The target is the protein-export protein SecB from Neorickettsia sennetsu.

Target sequence: MPDKDEITHDAQSENEESLPLARPEGQFMKSIALDTPNSPEVFSIMKNPPEVDVQCNIDSRAIDERNGVYEVVLDLKTEARIKDKDSPDETRVAFVCKLKYCGVFTIKNLTQEQLRQTLLVEAPTLLFPFARRIIATATTDAGFPPLMLAPINFAQKYAESQRD

Starting minibinder sequence: SREQTRADLDEFERLNKKMKKGLSPEDVDRFLDLEAALQVRAFEAGLDGEGFDLSDPEQFEANVARFRAYLA

A model of the two together, with the target as the first chain:
Amino acid sequence: MPDKDEITHDAQSENEESLPLARPEGQFMKSIALDTPNSPEVFSIMKNPPEVDVQCNIDSRAIDERNGVYEVVLDLKTEARIKDKDSPDETRVAFVCKLKYCGVFTIKNLTQEQLRQTLLVEAPTLLFPFARRIIATATTDAGFPPLMLAPINFAQKYAESQRD
Amino acid sequence: SREQTRADLDEFERLNKKMKKGLSPEDVDRFLDLEAALQVRAFEAGLDGEGFDLSDPEQFEANVARFRAYLA
């Protein structure tokens, strides 16, 4: 099998400043906090899967607008609660995990709407699997079964934000 | 490489199928590592980004098929 990649379009350098571009430059964990306020006692009462609440915010900013460099931060807060079978109206926090996961992107020659979609849909979609893995690992290390976050439909989230 | 991406897709599908029986923590880690690596390769390859999300179980088979078609 030839490993030549024809998608690079070798004539590209001629007009590269005019071509649409969205390139990931790097990614990193900006912050993580994991709290297990009721451990170790919670482990002895954990017979049912915890109820998980996930809050997701996406922040973006231009680092260098002239050169099309942007930061996108995926801000995830995960809170897991267990229901006490003897007191069904009471829950106990199993863990709280807050994660800020960041990507840096070079984005050029897009319309403003295409830029917003890149920052609020494509970039978070790219970052999410990495953030999902970090959270699964953190919850495992906290003594719980790994939490695999359900998918987030960033395209739907973006569409809903456009309807006031 | 194309060959490595195809091998990674094969393992990704295998782990997805195994998920119905439950994954060990090591299998979860491997699955999520593959998901992240494949999503980056798809993004770099310019596959249709709208709706192309390898974490979406509703579109898993369609998205893997699209990736394999790109590699062919």
């Amino acid at each position: 099998m030839p490993d030549k990649d024809e998608i690079t379009h070798d004539a590209q350098s001629e007009n590269e400043e005019s071509l649409p571009l969205a390139r990931p430059e790097g990614q990193f964990m900006k912050s993580i906090a994991l709290d297990t306020p009721n451990s170790p006692e919670v482990f002895s009462i954990m017979k049912n899967p915890p109820e998980v609440d996930v809050q997701c915010n996406i922040d973006s900013r231009a680092i260098d607008e002239r050169n099309g460099v942007y930061e996108v931060v995926l801000d995830l807060k995960t809170e897991a609660r267990i229901k006490d079978k003897d007191s069904p109206d009471e829950t106990r926090v199993a863990f709280v995990c807050k994660l800020k996961y960041c990507g840096v992107f070079t984005i050029k020659n897009l319309t403003q709407e295409q830029l917003r979609q890149t920052l609020l849909v494509e970039a978070p979609t790219l970052l999410f699997p990495f953030a999902r893995r970090i959270i699964a690992t953190a919850t495992t290390d906290a003594g719980f079964p790994p939490l695999m976050l359900a998918p987030i439909n960033f395209a739907q989230k973006y569409a809903e934000s456009q309807r006031d | 490489s194309r060959e490595q991406t195809r091998a990674d897709l094969d393992e990704f599908e295998r782990l997805n199928k195994k998920m119905k029986k439950g994954l060990s923590p090591e299998d979860v880690d491997r699955f999520l590592d593959l998901e992240a690596a494949l999503q980056v390769r798809a993004f770099e390859a310019g596959l249709d980004g709208e709706g192309f999300d390898l974490s979406d179980p509703e579109q898993f088979e369609a998205n893997v098929a699209r990736f394999r078609a790109y590699l062919a």

All structures here, and all verdicts on whether a substitution strengthens, weakens or maintains binding, are computed rather than measured.

## Mutant 1

How does the starting binder, the first baseline, respond to Pro25Ile and Phe43Ile in helix 2 plus Ser55Asp in a loop?

Result: The mutant underperforms in silico and is set aside. Neither design can be placed reliably on SecB, so contacts cannot explain the loss.

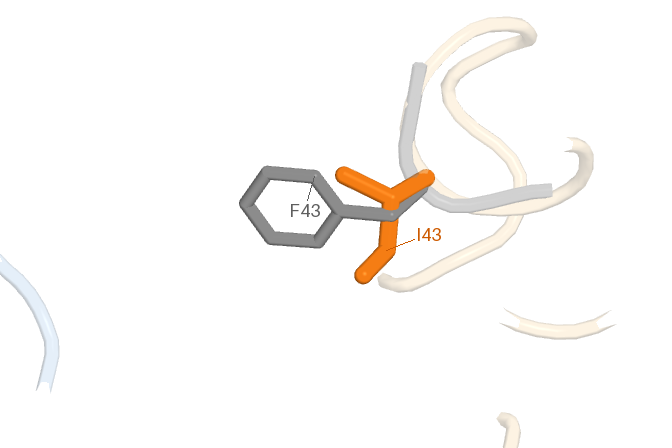
Phe43Ile, with the old binder laid onto the new pose, shows the old side chain in gray and the new in orange, while target residues, blue in close-ups, are too distant to draw. Dashes in these pictures mark polar contacts in a single prediction; some don't hold up in repeat predictions, and the text doesn't count them.

## Mutant 2

What happens when Asp48Val replaces a charged loop residue of the binder with a hydrophobic one?

Result: Predicted binding is about the same, and the baseline stays. The binder's position on the target is uncertain with either residue.

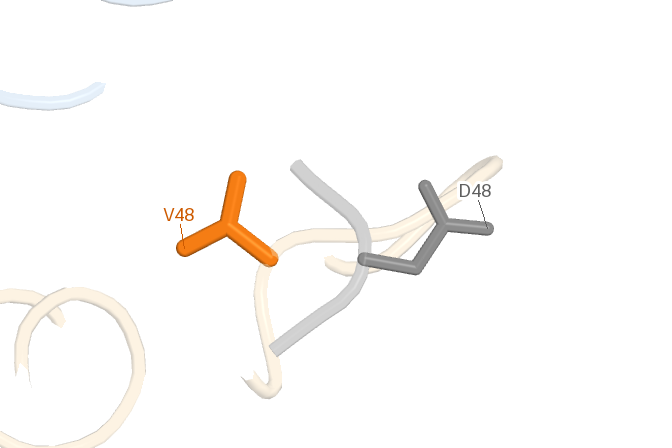
Asp48Val is shown with no target residue near enough to draw.

## Mutant 3

Does Tyr70Leu, which removes an aromatic ring from the binder's helix 3, alter the prediction?

Result: The mutant roughly matches the baseline in silico and is not kept. Tyr70 has no dependable placement relative to SecB, and Leu70 makes no lasting contact with it.

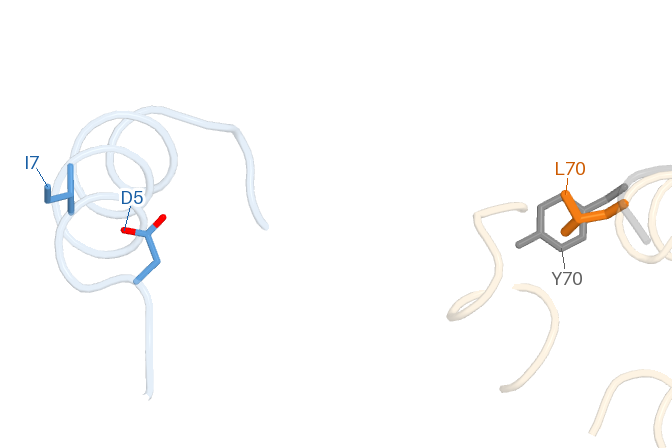
Tyr70Leu appears with target Asp5 and Ile7.

## Mutant 4

What does the charge reversal Glu35Lys do in the binder's helix 2?

Result: It gives a poorer predicted binder and is dropped. Without a trustworthy model of either complex, the loss cannot be traced to a particular charge pair.

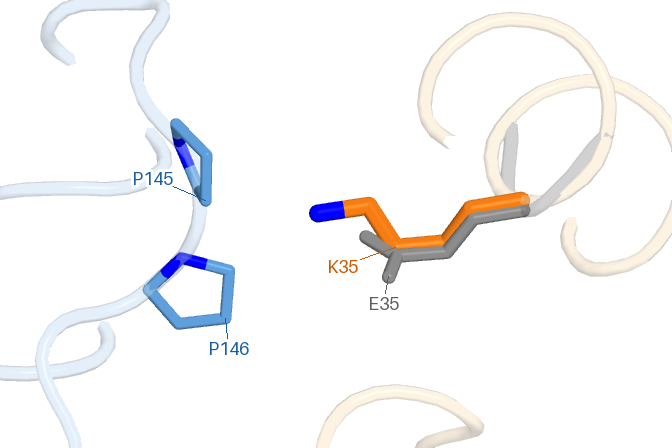
Glu35Lys is drawn with target Pro145 and Pro146, the old binder laid onto the new pose.

## Mutant 5

How does the binder fare when Phe52Ser trades a bulky loop side chain for a small polar one?

Result: Predicted binding is essentially unchanged, so the baseline remains. Neither version settles into a clear position from which to read contacts.

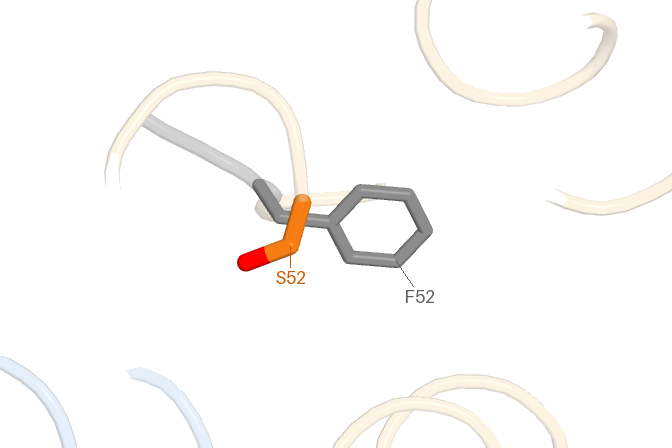
Phe52Ser is shown without target residues, none being close enough.

## Mutant 6

What follows from Gly49Asn, which adds an amide side chain to the same binder loop?

Result: The mutant performs comparably in silico and is not adopted. How the binder meets SecB remains unresolved.

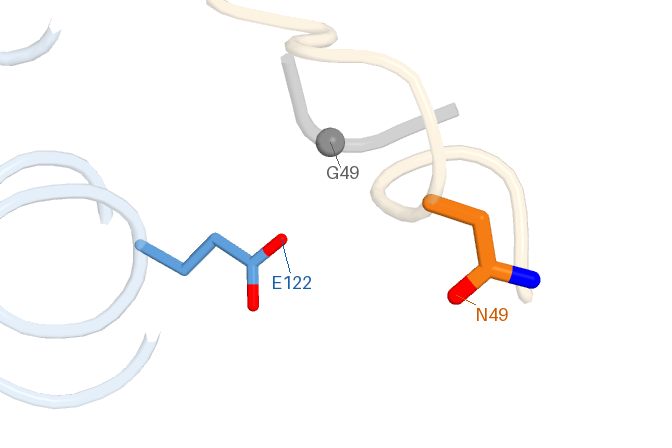
Gly49Asn appears with target Glu122.

## Mutant 7

What does the binder substitution Pro25Ile do on its own?

Result: Predicted binding is weaker, and the starting design remains the baseline. This substitution may therefore have contributed to the loss in mutant 1, although there are no reliable contacts to say why.

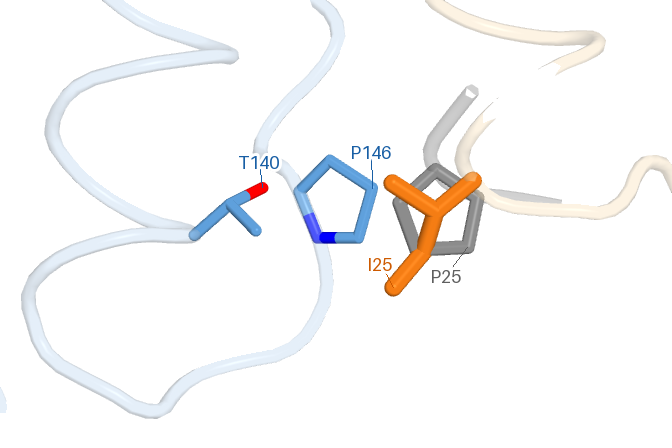
Pro25Ile is shown with target Thr140 and Pro146.

## Mutant 8

How does Val40Gln, a longer and more polar side chain in the binder's helix 2, compare?

Result: This is a far better predicted binder, and it becomes the baseline. The previously uncertain complex now has a defined arrangement, in which binder Gln40 hydrogen-bonds to target Gln27 and rests against target Leu126 and Phe130. Glutamine offers methylene groups for packing and an amide that valine lacks. That combination plausibly anchors the helix where a hydrophobic patch meets a polar residue.

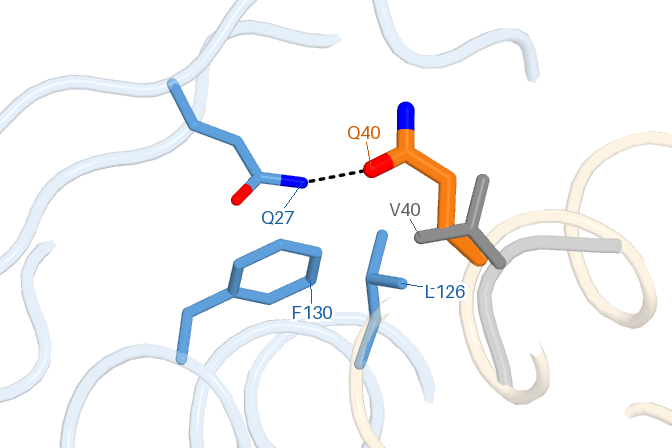
Val40Gln is drawn with target Gln27, Leu126 and Phe130.

## Mutant 9

With Gln40 in place, what comes of Val28Leu and Glu35Trp in the binder's helix 2 and Asp53Ser in its loop?

Result: The mutant underperforms badly in silico and is discarded. In the baseline, binder Val28 lies against target Pro146 and Met148, and binder Asp53 against target Thr125. Binder Glu35 touches target Pro129 and forms a salt bridge with target Arg132. The mutant has no dependable placement. Tryptophan cannot keep that salt bridge, which is one possible cause, but the three substitutions are not separated.

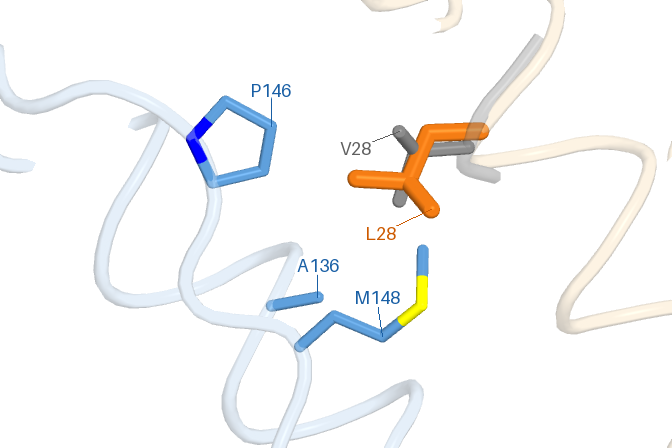
Val28Leu appears with target Ala136, Pro146 and Met148, the mutant laid onto the earlier design's pose.

## Mutant 10

What is the effect of enlarging three helix 2 side chains of the binder through Ala37Leu, Phe43Tyr and Glu44Tyr?

Result: Predicted binding is far weaker, and the baseline holds. Beforehand, binder Ala37 grazes target Phe130, binder Glu44 meets target Pro24, and binder Phe43 nestles among target Ala22, Pro24, Phe105, Glu122 and Leu126. Afterwards the binder's position is uncertain. A hydroxyl may fit poorly in that largely nonpolar pocket, or the added bulk nearby may crowd the interface.

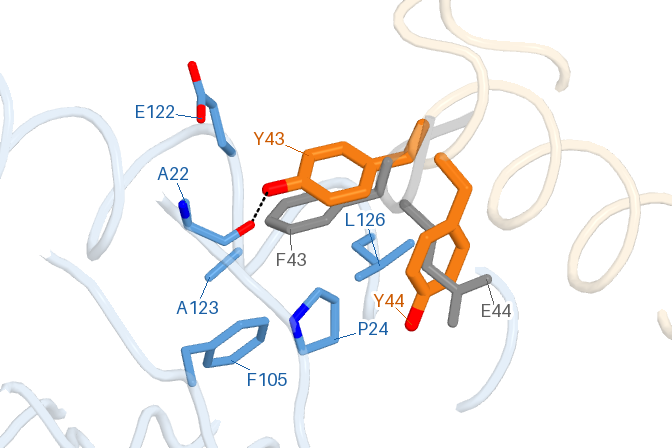
Phe43Tyr and Glu44Tyr are shown with target Ala22, Pro24, Phe105, Glu122, Ala123 and Leu126.

## Mutant 11

How does the binder respond to Ala36Pro in helix 2 together with Asp48Val and Phe52Val in the loop?

Result: It outperforms the baseline by a wide margin in silico, and all three substitutions are carried forward. Binder Pro36 sits against target Pro129 and Phe130, as alanine did, even though proline often disturbs helices. Binder Val48 lies against target Glu122 and Thr125, whereas aspartate had no stable contact. Binder residue 52 only brushes target Thr125 in either form.

Elsewhere, binder Leu32 gains contact with target Ala136, and binder Gln39 hydrogen-bonds to the backbone of target Thr125. Binder Val28 loosens from target Pro146 and Met148, and binder Asp29 loses its salt bridge with target Arg133. Replacing a negative charge near target Glu122 with a packing group may help. However, Asp48Val alone made little difference in the starting design, so no single substitution can take the credit.

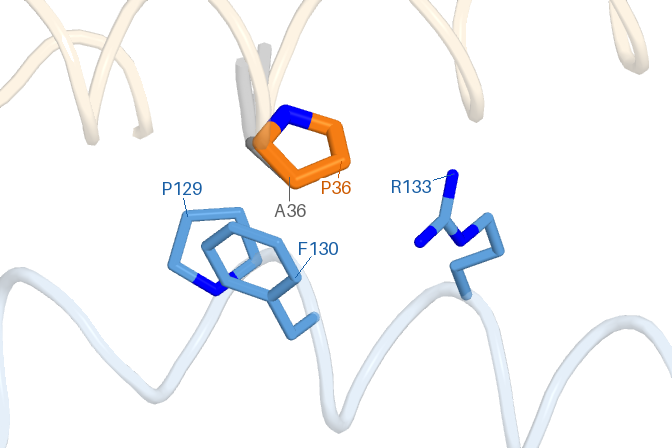
Ala36Pro is drawn with target Pro129, Phe130 and Arg133.

## Mutant 12

What does Asp53Thr, in the binder's loop, do to this new baseline?

Result: The mutant is a poorer predicted binder, so Asp53 stays. Aspartate contacts target Thr125, while threonine lies against target Phe128 and Pro129. Binder Gly51 gains a backbone-to-backbone hydrogen bond with target Phe154, and binder Val52 meets target Asn153. Meanwhile, binder Gln39 loses its hydrogen bond and packing with target Thr125, and binder Glu44 leaves target Pro24. The new loop contacts apparently fail to make up for those lost along the helix.

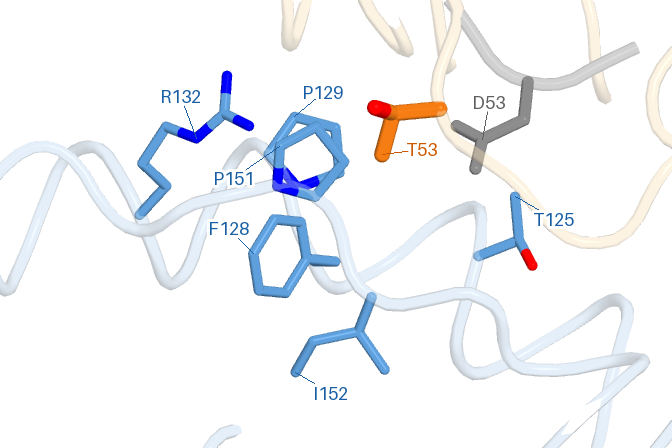
Asp53Thr appears with target Thr125, Phe128, Pro129, Arg132, Pro151 and Ile152.

## Mutant 13

What happens with Leu32Ile, Pro36Asn and Gln39Met, all along one face of the binder's helix 2?

Result: Predicted binding is much weaker, and none is kept. In the baseline, binder Leu32 fits against target Arg132, Arg133, Ala136 and Met148, binder Pro36 covers target Pro129 and Phe130, and binder Gln39 bonds to the backbone of target Thr125. The mutant cannot be positioned reliably. Isoleucine branches differently, asparagine brings polarity to a nonpolar patch, and methionine lacks the hydrogen-bonding amide. Any of these could contribute.

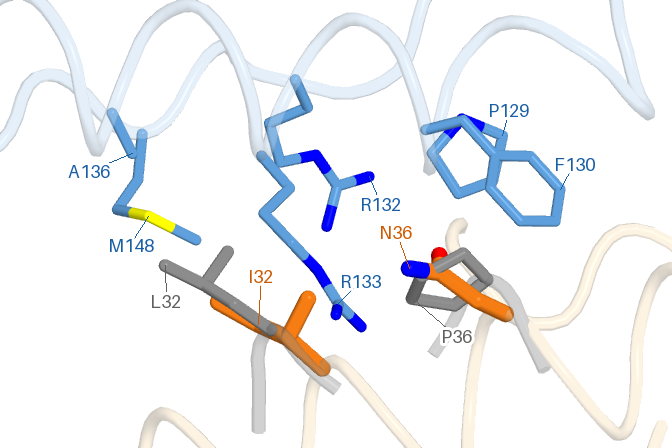
Leu32Ile and Pro36Asn are shown with target Pro129, Phe130, Arg132, Arg133, Ala136 and Met148.

## Mutant 14

How do Val28Arg and Pro36Asp in helix 2, combined with Val48Leu in the loop, affect the binder?

Result: This is a far poorer predicted binder, leaving the baseline unchanged. Binder Arg28 loses valine's faint contact with target Pro146 and Met148. Binder Asp36 still meets target Phe130 and forms a salt bridge with target Arg133, but gives up target Pro129. Binder Leu48 reaches target Leu126 as well as Glu122 and Thr125.

The whole binder shifts. Its Glu35, Gln40 and Phe43 gain contacts with target Arg133, Pro24 and Ala22, respectively. Its Phe31 leaves target Met148, and its Leu32 leaves target Arg132 and Ala136. The lost packing may outweigh the additions, though the responsible substitution is unknown.

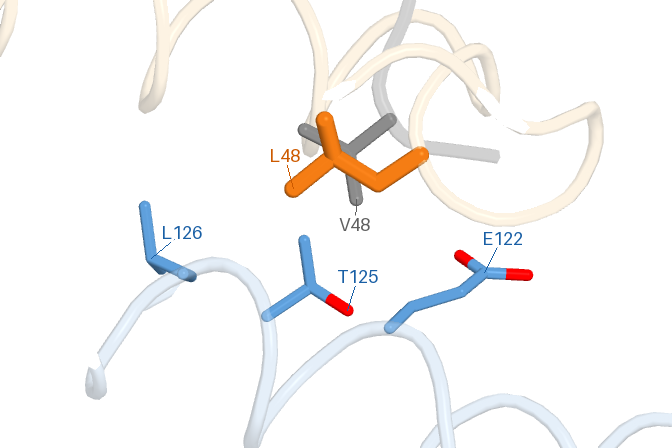
Val48Leu is drawn with target Glu122, Thr125 and Leu126.

## Mutant 15

What comes of Val28Leu, Asp33Asn and Glu35Gln in the binder's helix 2?

Result: The mutant underperforms in silico and is not retained. Binder Leu28 makes fuller contact with target Pro146 and Met148 than valine does. However, the salt bridges from binder Asp33 to target Arg133 and from binder Glu35 to target Arg132 become hydrogen bonds from neutral amides, with Gln35 still touching target Pro129. This suggests that the arginines favor charged partners, although Val28Leu, also present in mutant 9, could share the blame.

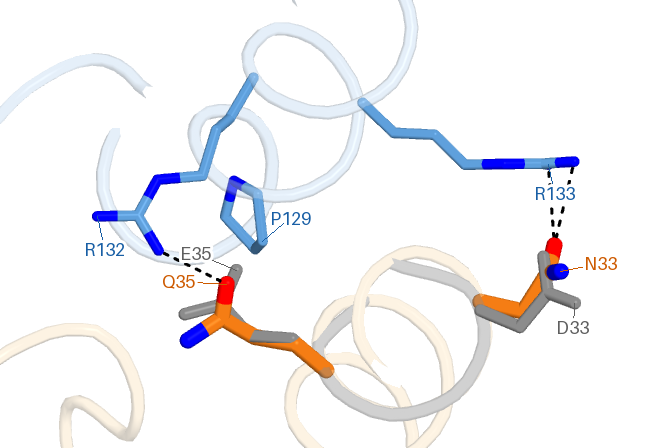
Glu35Gln and Asp33Asn appear with target Pro129, Arg132 and Arg133.

## Mutant 16

How does the binder fare with Pro36Asp and Gln39Tyr in helix 2 and Ser55Asp in the loop?

Result: Predicted binding is far weaker, and the baseline stands. Beforehand, binder Pro36 rests on target Pro129 and Phe130, binder Gln39 engages target Thr125 and Pro129, and binder Ser55 touches target Phe128. The mutant finds no clear position. Two new carboxylates beside nonpolar surface may be costly, and tyrosine may be unable to reproduce glutamine's bond to the target backbone, but these effects cannot be told apart.

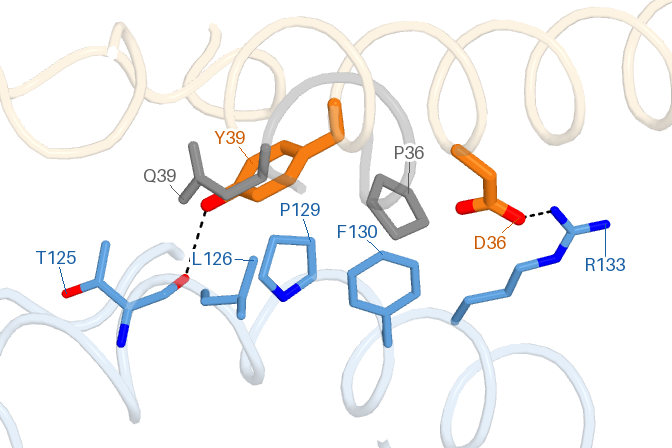
Gln39Tyr and Pro36Asp are shown with target Thr125, Leu126, Pro129, Phe130 and Arg133.

## What the predictions favor

The best design overall is mutant 11, a far better predicted binder than the start, with a confidently modelled interface. It carries Ala36Pro, Val40Gln, Asp48Val and Phe52Val.

Final sequence: SREQTRADLDEFERLNKKMKKGLSPEDVDRFLDLEPALQQRAFEAGLVGEGVDLSDPEQFEANVARFRAYLA

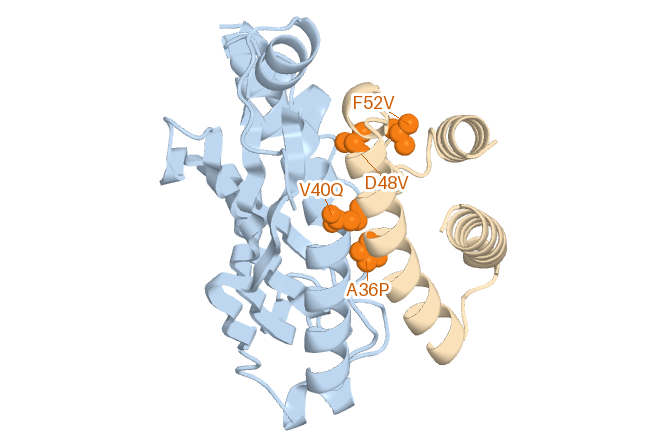
The final complex shows the target in pale blue and the binder in pale orange, with side chains that differ from the start as orange spheres.

The predictions favor a binder that lays helix 2 across SecB's hydrophobic Leu126, Pro129 and Phe130 while satisfying the polar groups around them. The clearest evidence is for glutamine at binder position 40, which combines packing with a hydrogen bond to target Gln27.

Other preferences rest largely on modelled contacts and combined substitutions. The binder's Phe31, Leu32, compact Pro36 and Phe43 supply nonpolar packing, and its Glu44 touches target Pro24. Binder Gln39 offers an amide to the backbone of target Thr125, while acidic residues at binder positions 33 and 35 pair with target Arg133 and Arg132. In the binder's loop, hydrophobic Val48 extends the interface along with Asp53, Ser55 and Pro57.

The predictions argue against threonine at binder position 53 and, in the starting design, isoleucine at 25 or lysine at 35. They also disfavor combinations that neutralize the acidic pair, put a polar residue at 36, replace Gln39, or add bulk at 37, 43 and 44. Extra contacts do not ensure stronger predicted binding when the helix loses existing ones.